Designing a nanobody against a Eubacteriales Ig-like domain-containing protein

The target is an Ig-like domain-containing protein from Eubacteriales, and the sequence used here may be a single domain of it. The binder is a 117-residue nanobody.

Target sequence: MPPLSVDRNPQDSEAPKTQPPNFLPDKDKAHALGFTKTPGTNLVSSTTVVPCQNKLTYIWFNSGRTLWAKPIQINQNNIVCWVWINSKWISQTINLKDIDTFICEWF

Starting nanobody: QVQLQESGGGLVQPGGSLRLSCAASGSISGADIMGWYRQAPGKQREPVAISFVNGITKYAEPVKGRFTISRDNAQNKVYLQMNSLKPEDTAVYYCWLIYKELDSLSWGQGTQVTVSS

The site combines helical target residues, including L33, S46, T47, T48 and P51, with loop residues such as G34, F35 and T38. Both ends of the target chain contribute too: M1 to L4, and the aromatic pair W106 and F107. Numbering runs sequentially along each chain and follows no antibody scheme.

All structures and binding effects here are predicted by a model, not measured in experiments. Each trial edits the baseline, the best design so far, beginning with the starting nanobody. Residues belong to the nanobody unless marked as the target's.

1. What does K100V/L105M do in CDR3? Prediction: it scores far below the baseline. K100 hydrogen-bonds to the backbone of target G34 and T36, while L105 rests against target T47 and V50. Valine's side chain cannot form hydrogen bonds, which may matter, but the variant has no reliable pose to inspect.

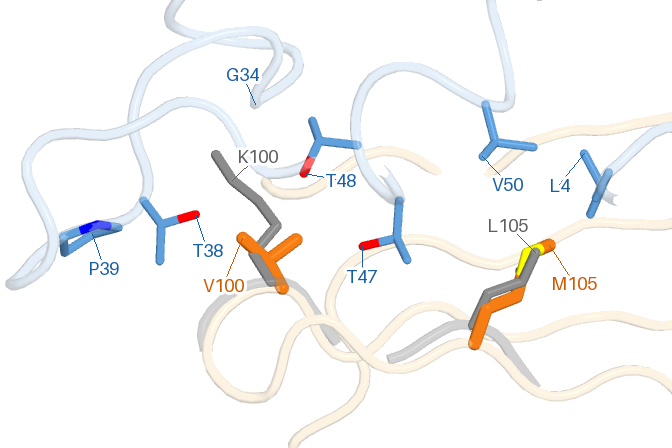
K100V/L105M near target G34, T38, T47 and V50, with old side chains gray, new ones orange and target residues blue. The close-ups each come from a single predicted structure, whose polar contacts are dashed; the text counts only contacts that most of the models share.

2. How does I50M/F52Q/D103S compare? Prediction: far below the baseline, with its placement uncertain. I50 ordinarily meets target W106 and F107, F52 covers target L33 and F35, and D103 hydrogen-bonds to target T47 and Q76. Polar glutamine may suit the greasy patch poorly, and serine may lack reach.

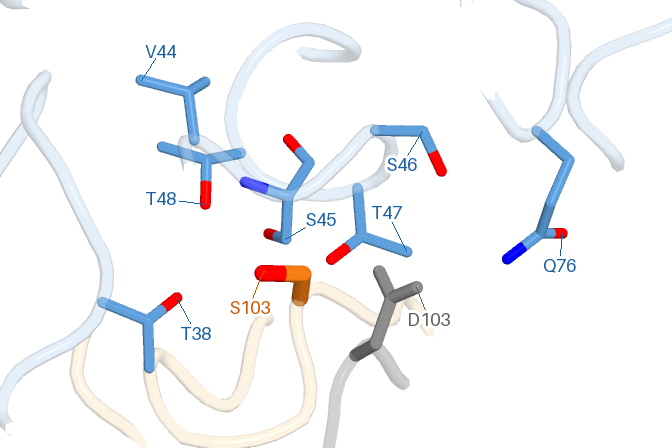
D103S overlaid on the baseline pose, near target S45, T47 and Q76.

3. What about I33S/K100P? Prediction: the pair lands far below the baseline. No dependable complex emerges. Serine shrinks the hydrophobic side chain touching target F35, and proline removes both lysine's amine and the backbone NH, so either edit could be costly.

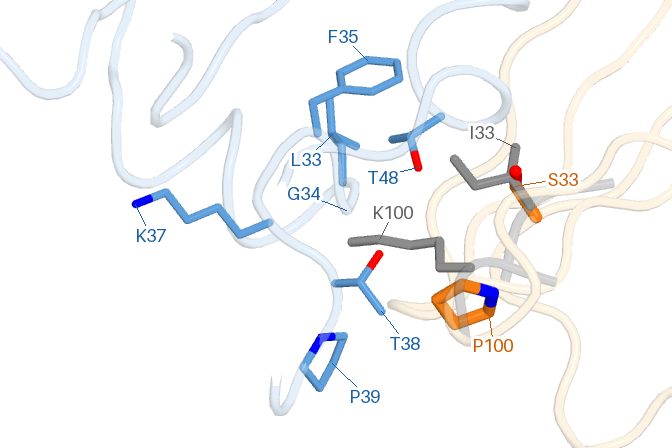
I33S/K100P overlaid on the baseline pose, near target G34, F35 and T38.

4. Where does I33E/I50L/N54V fall? Prediction: far below the baseline. Glutamate would bring a charge beside target F35, leucine would reshape the contact with target W106 and F107, and valine cannot reproduce N54's hydrogen bond to the target A32 backbone. Without a trustworthy pose, these remain possible causes.

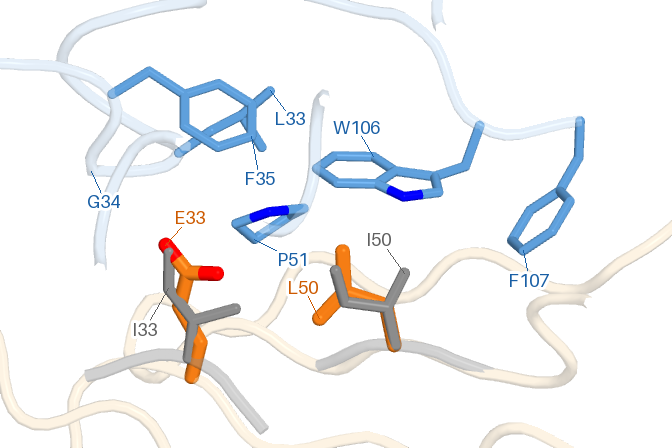
I33E and I50L overlaid on the baseline pose, near target F35, W106 and F107.

5. What comes of F52I/N54F/I98Q? Prediction: this variant scores far below the baseline. It cannot be placed with confidence. The edits remove the aromatic ring against target L33 and F35, the amide bonding to target A32, and a hydrophobic side chain against target T47 and P51. Their effects cannot be separated.

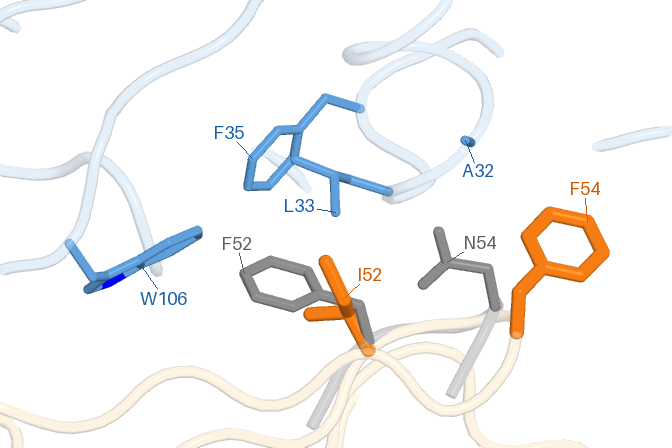
F52I and N54F overlaid on the baseline pose, near target A32, L33 and F35.

6. How does F52L/K100Q fare? Prediction: it scores above the baseline, and both edits carry forward. L52 keeps target L33 and F35 and adds target F107, which P47 and A60 stop touching. Q100 retains the hydrogen bond to the target G34 backbone, loses those to target T36 and T38, and gains one to target T48. A neutral amide that both donates and accepts hydrogen bonds plausibly suits this threonine-rich surface, though either edit could supply the gain.

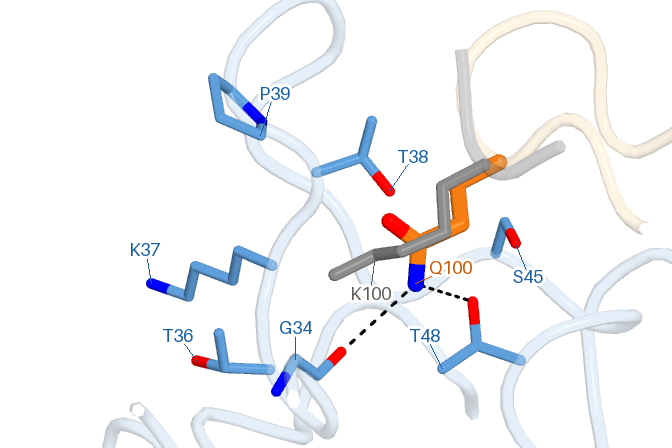
K100Q among target G34, T36, T38 and T48.

7. What happens with I33Y/K58N/Y99H? Prediction: it falls far below the new baseline. I33 and Y99 only graze the target, while K58 lies against target F107, close to the positive target K29. Asparagine removes that like-charge pairing but may sacrifice packing. With the variant's pose unresolved, the cause stays open.

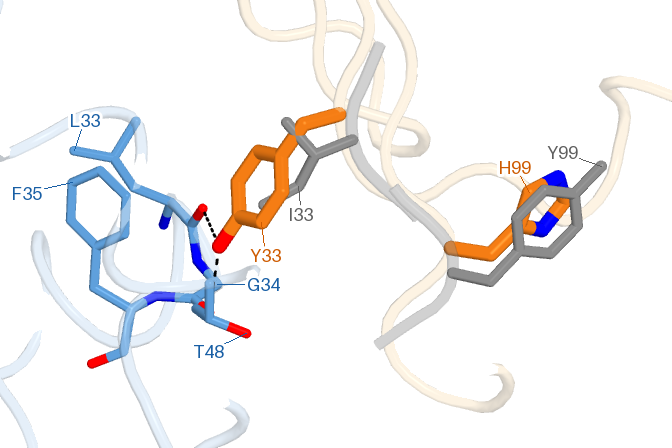
I33Y and Y99H with target L33, G34, F35 and T48.

8. And V53R/L105V? Prediction: far below the baseline, without a reliable pose. V53 sits against target L33 and G34, and L105 just brushes target T47. One edit adds length and charge and the other trims a hydrophobic side chain, but the old contacts do not explain so large a drop.

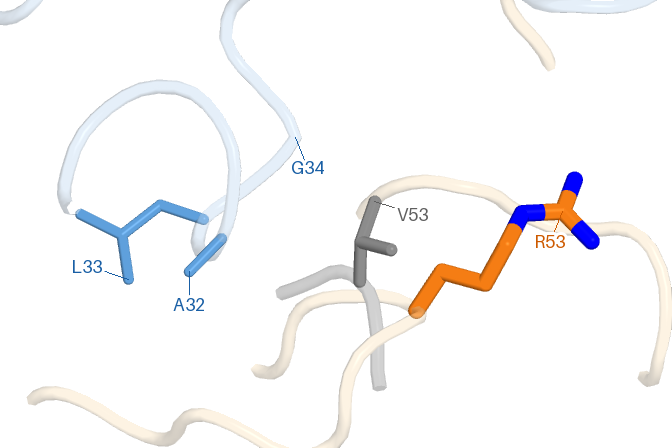
V53R overlaid on the baseline pose, beside target A32, L33 and G34.

9. What is the effect of Q100L/D103N? Prediction: the variant ends up far below the baseline. Leucine cannot make Q100's hydrogen bonds to target G34 and T48. Asparagine removes the charge from D103, which now bonds to target S46 and T47, but keeps its shape. Leucine looks the harsher change, although no firm pose is available to confirm that.

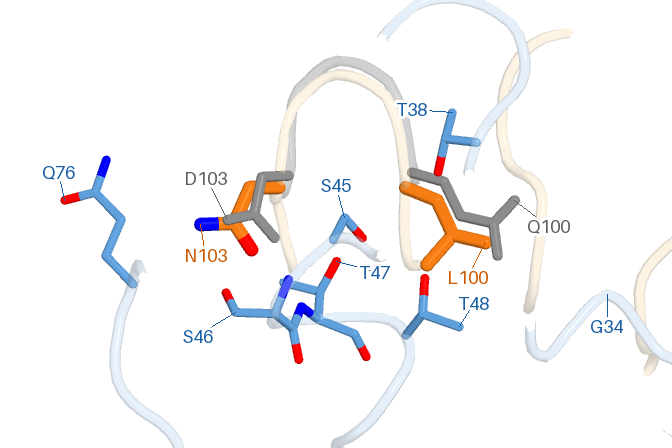
Q100L/D103N overlaid on the baseline pose, near target G34, S46, T47 and T48.

10. Where does I33F/V53R/S104L land? Prediction: above the baseline, so all three edits are kept. Whereas I33 only skims target T48, F33 packs against target G34, F35, T48 and P51, suggesting that the ring fills spare room. R53 keeps contact with target L33 and G34 and adds a backbone-to-backbone hydrogen bond with that L33. Position 104 stays marginal. V53R also appears in trial 8, so its companions evidently matter.

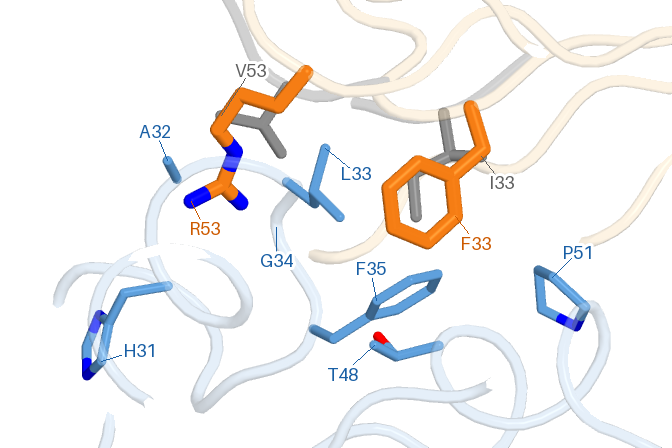
I33F and V53R with target L33, G34, F35, T48 and P51.

11. What does R53G/I56L/Y59R do? Prediction: it scores far below the baseline. G53 loses the hydrogen bond and packing around target L33, and L56 hardly reaches that residue. Position 59 remains peripheral. The likely cost is a looser CDR2 hold on target L33, perhaps worsened by glycine's flexibility.

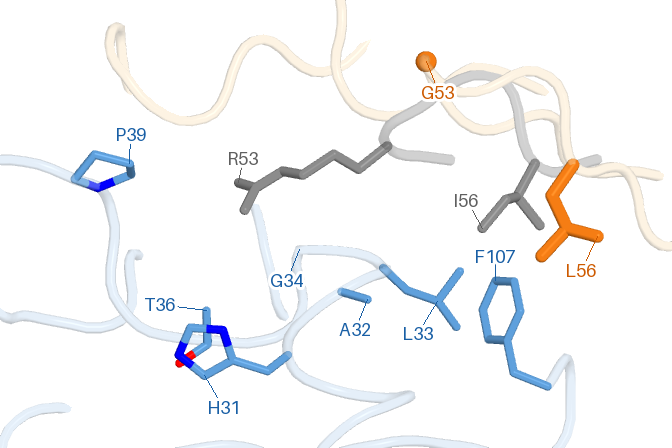
R53G and I56L near target L33, G34 and F107.

12. How about R53K/Y99D/L104T? Prediction: the trio comes in far below the baseline. K53 keeps the positive charge but has no lasting target contact, suggesting that charge alone is insufficient. D99 loses a faint contact with target T47, which T104 retains. The pose also shifts, separating F33 from target P51 and L52 from target F35.

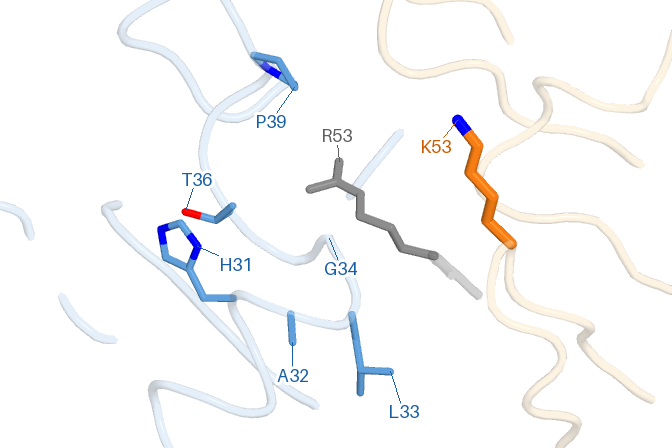
R53K near target L33, G34 and P39.

13. What follows from L52M/E101D/L105F? Prediction: a score far below the baseline. M52 adds target F107, and F105 trades target M1 for target P3, L4, T47 and V50. Meanwhile, the shorter D101 nearly loses target T38, and D103 loses its bond to the target S46 backbone. Those losses may outweigh the extra packing, but the contacts give no clear explanation.

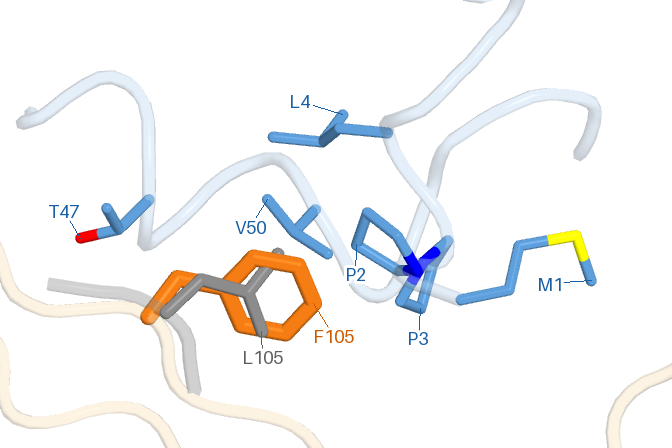
L105F among target M1, P3, L4, T47 and V50.

14. How does F33I/I50H compare? Prediction: it sits far below the baseline and lacks a dependable pose. Isoleucine removes the ring spanning target F35, T48 and P51. Histidine brings polarity to the spot where I50 meets target P51, W106 and F107. Both edits plausibly erode hydrophobic packing.

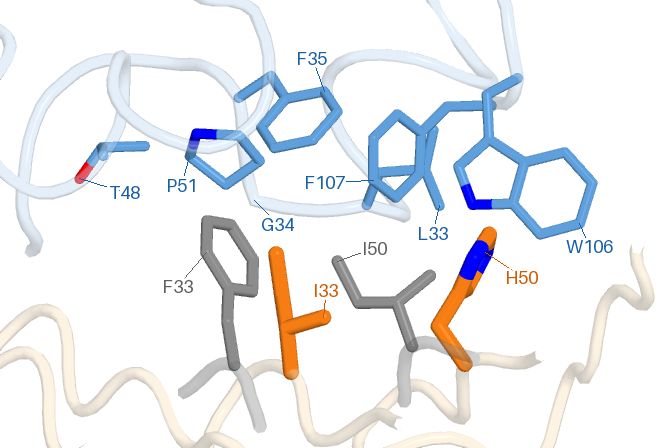
F33I/I50H with target F35, P51, W106 and F107.

15. What about I56M/W96Y/D103Q? Prediction: far below the baseline, in a shifted pose. Q103 touches target T38 and S45 but loses the hydrogen bonds to target S46 and T47, perhaps because it is too long. M56 lets go of target L33, while position 96 still only grazes target P51.

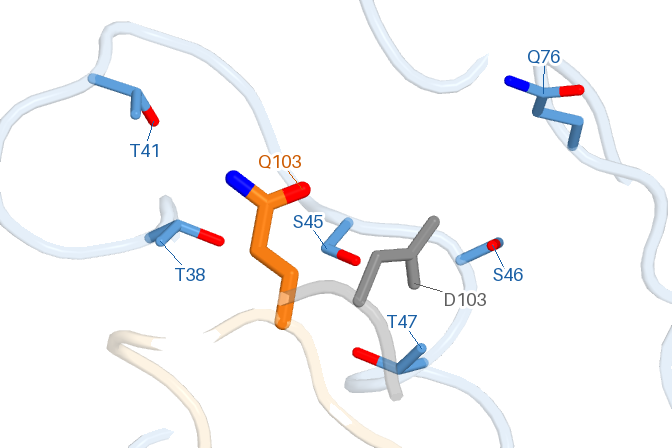
D103Q near target T38, S45, S46 and T47.

16. Where does K58R/I98V/Q100P stand? Prediction: these edits score far below the baseline. P100 forfeits the hydrogen bonds to target G34 and T48, and the smaller V98 no longer reaches target P51. Nearby D103 loses its bonds to the target backbone, hinting at a distorted CDR3. R58 keeps its packing on target W106 and F107 but approaches the positive target K29.

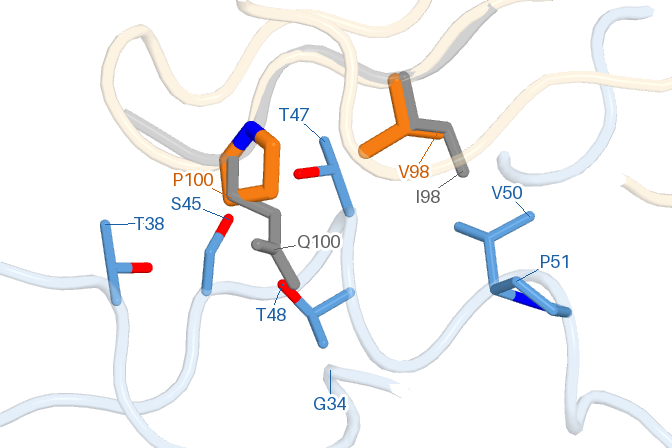
I98V and Q100P with target G34, T47, T48 and P51.

17. What does L52W/R53L/L105H bring? Prediction: a result far below the baseline, with no credible placement. Tryptophan may be too bulky beside target L33 and F35. Leucine also replaces the arginine against target L33 and G34, and histidine alters the residue touching target M1, so no single edit can be blamed.

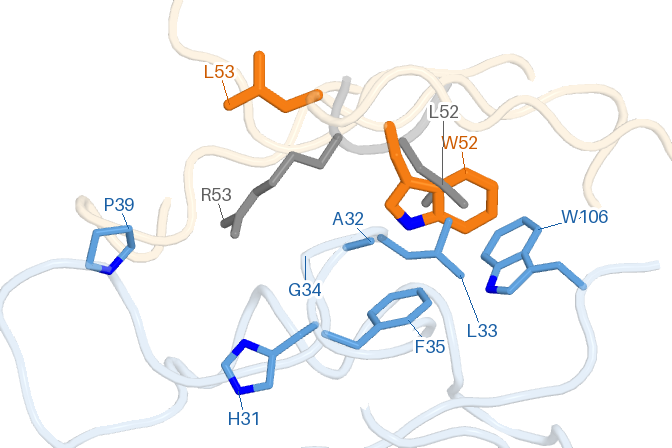
L52W and R53L overlaid on the baseline pose, near target L33, G34 and F35.

18. How does R53V/E101W/L104V fare? Prediction: it drops far below the baseline. V53 and V104 make no stable target contact, and W101 scarcely meets target T38, where E101 packs. Losing the hold on target L33 may contribute, although valine at 53 does reach it in an earlier baseline.

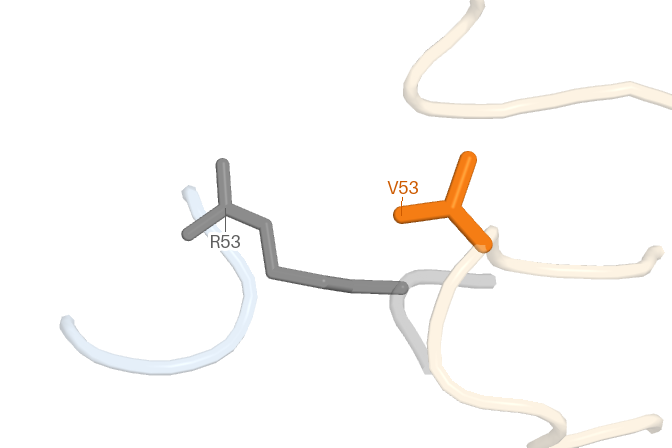
R53V with the old nanobody overlaid on the new pose and no target residue close enough to draw.

19. What happens with N54G/K58R/D103N? Prediction: it scores above the baseline, and all three edits are adopted. N103 preserves the packing on target S45 and the hydrogen bonds to target S46 and T47, so a negative charge appears unnecessary. G54 gives up a slight contact with target A32, while R58 leaves target W106 and F107 and sits near target K29. These contacts do not explain the gain.

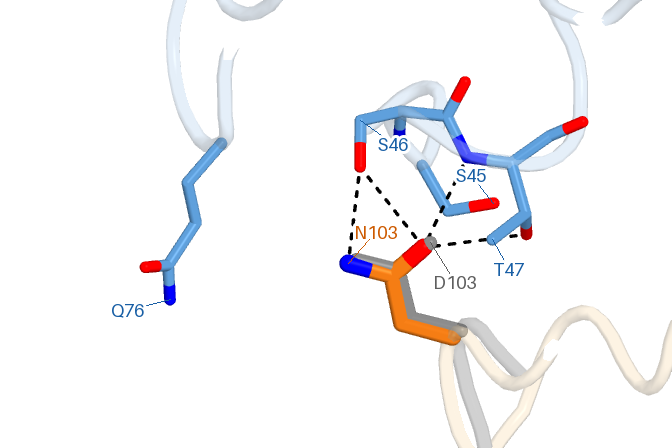
D103N beside target S45, S46, T47 and Q76.

The best design is that of trial 19, carrying I33F/F52L/V53R/N54G/K58R/K100Q/D103N/S104L. It scores far above the starting nanobody, and its interface is predicted with confidence.

Final nanobody: QVQLQESGGGLVQPGGSLRLSCAASGSISGADFMGWYRQAPGKQREPVAISLRGGITRYAEPVKGRFTISRDNAQNKVYLQMNSLKPEDTAVYYCWLIYQELNLLSWGQGTQVTVSS

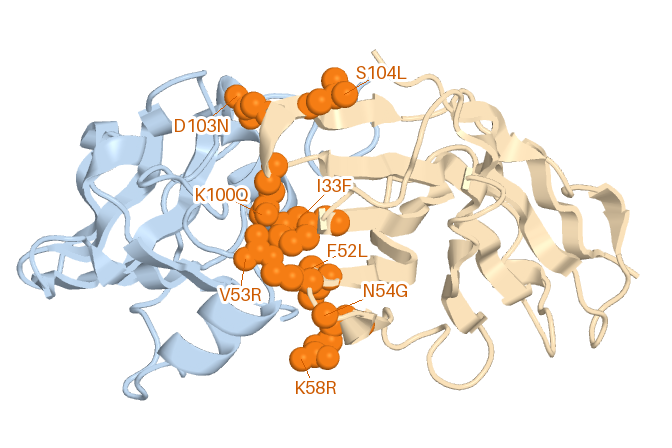
The final complex, with the target pale blue, the nanobody pale orange and side chains that differ from the start as orange spheres.

What does this target want from a binder? Since the edits come in groups, preferences at single positions are inferences. The predictions favor a hydrophobic center, with phenylalanine at 33 against target F35 and P51. Around it lie medium-sized aliphatic side chains: I50 on target W106 and F107, L52 and I56 on target L33, and I98 on target T47 and P51. Alongside F33, arginine is favored at 53, where the backbone bonds to target L33. At the edge, Y37, R45, W96, L105 and W107 cover the target's N-terminus.

In CDR3, the predictions favor polar side chains of a particular reach: glutamine at 100 for target G34 and T48, and asparagine or aspartate at 103 for target S46 and T47. They disfavor combinations that put proline or aliphatic residues at 100, change the length of 103, replace R53, or bring polar groups into the hydrophobic center. Extra bulk does not ensure stronger predicted binding, especially when existing hydrogen bonds are lost along the way.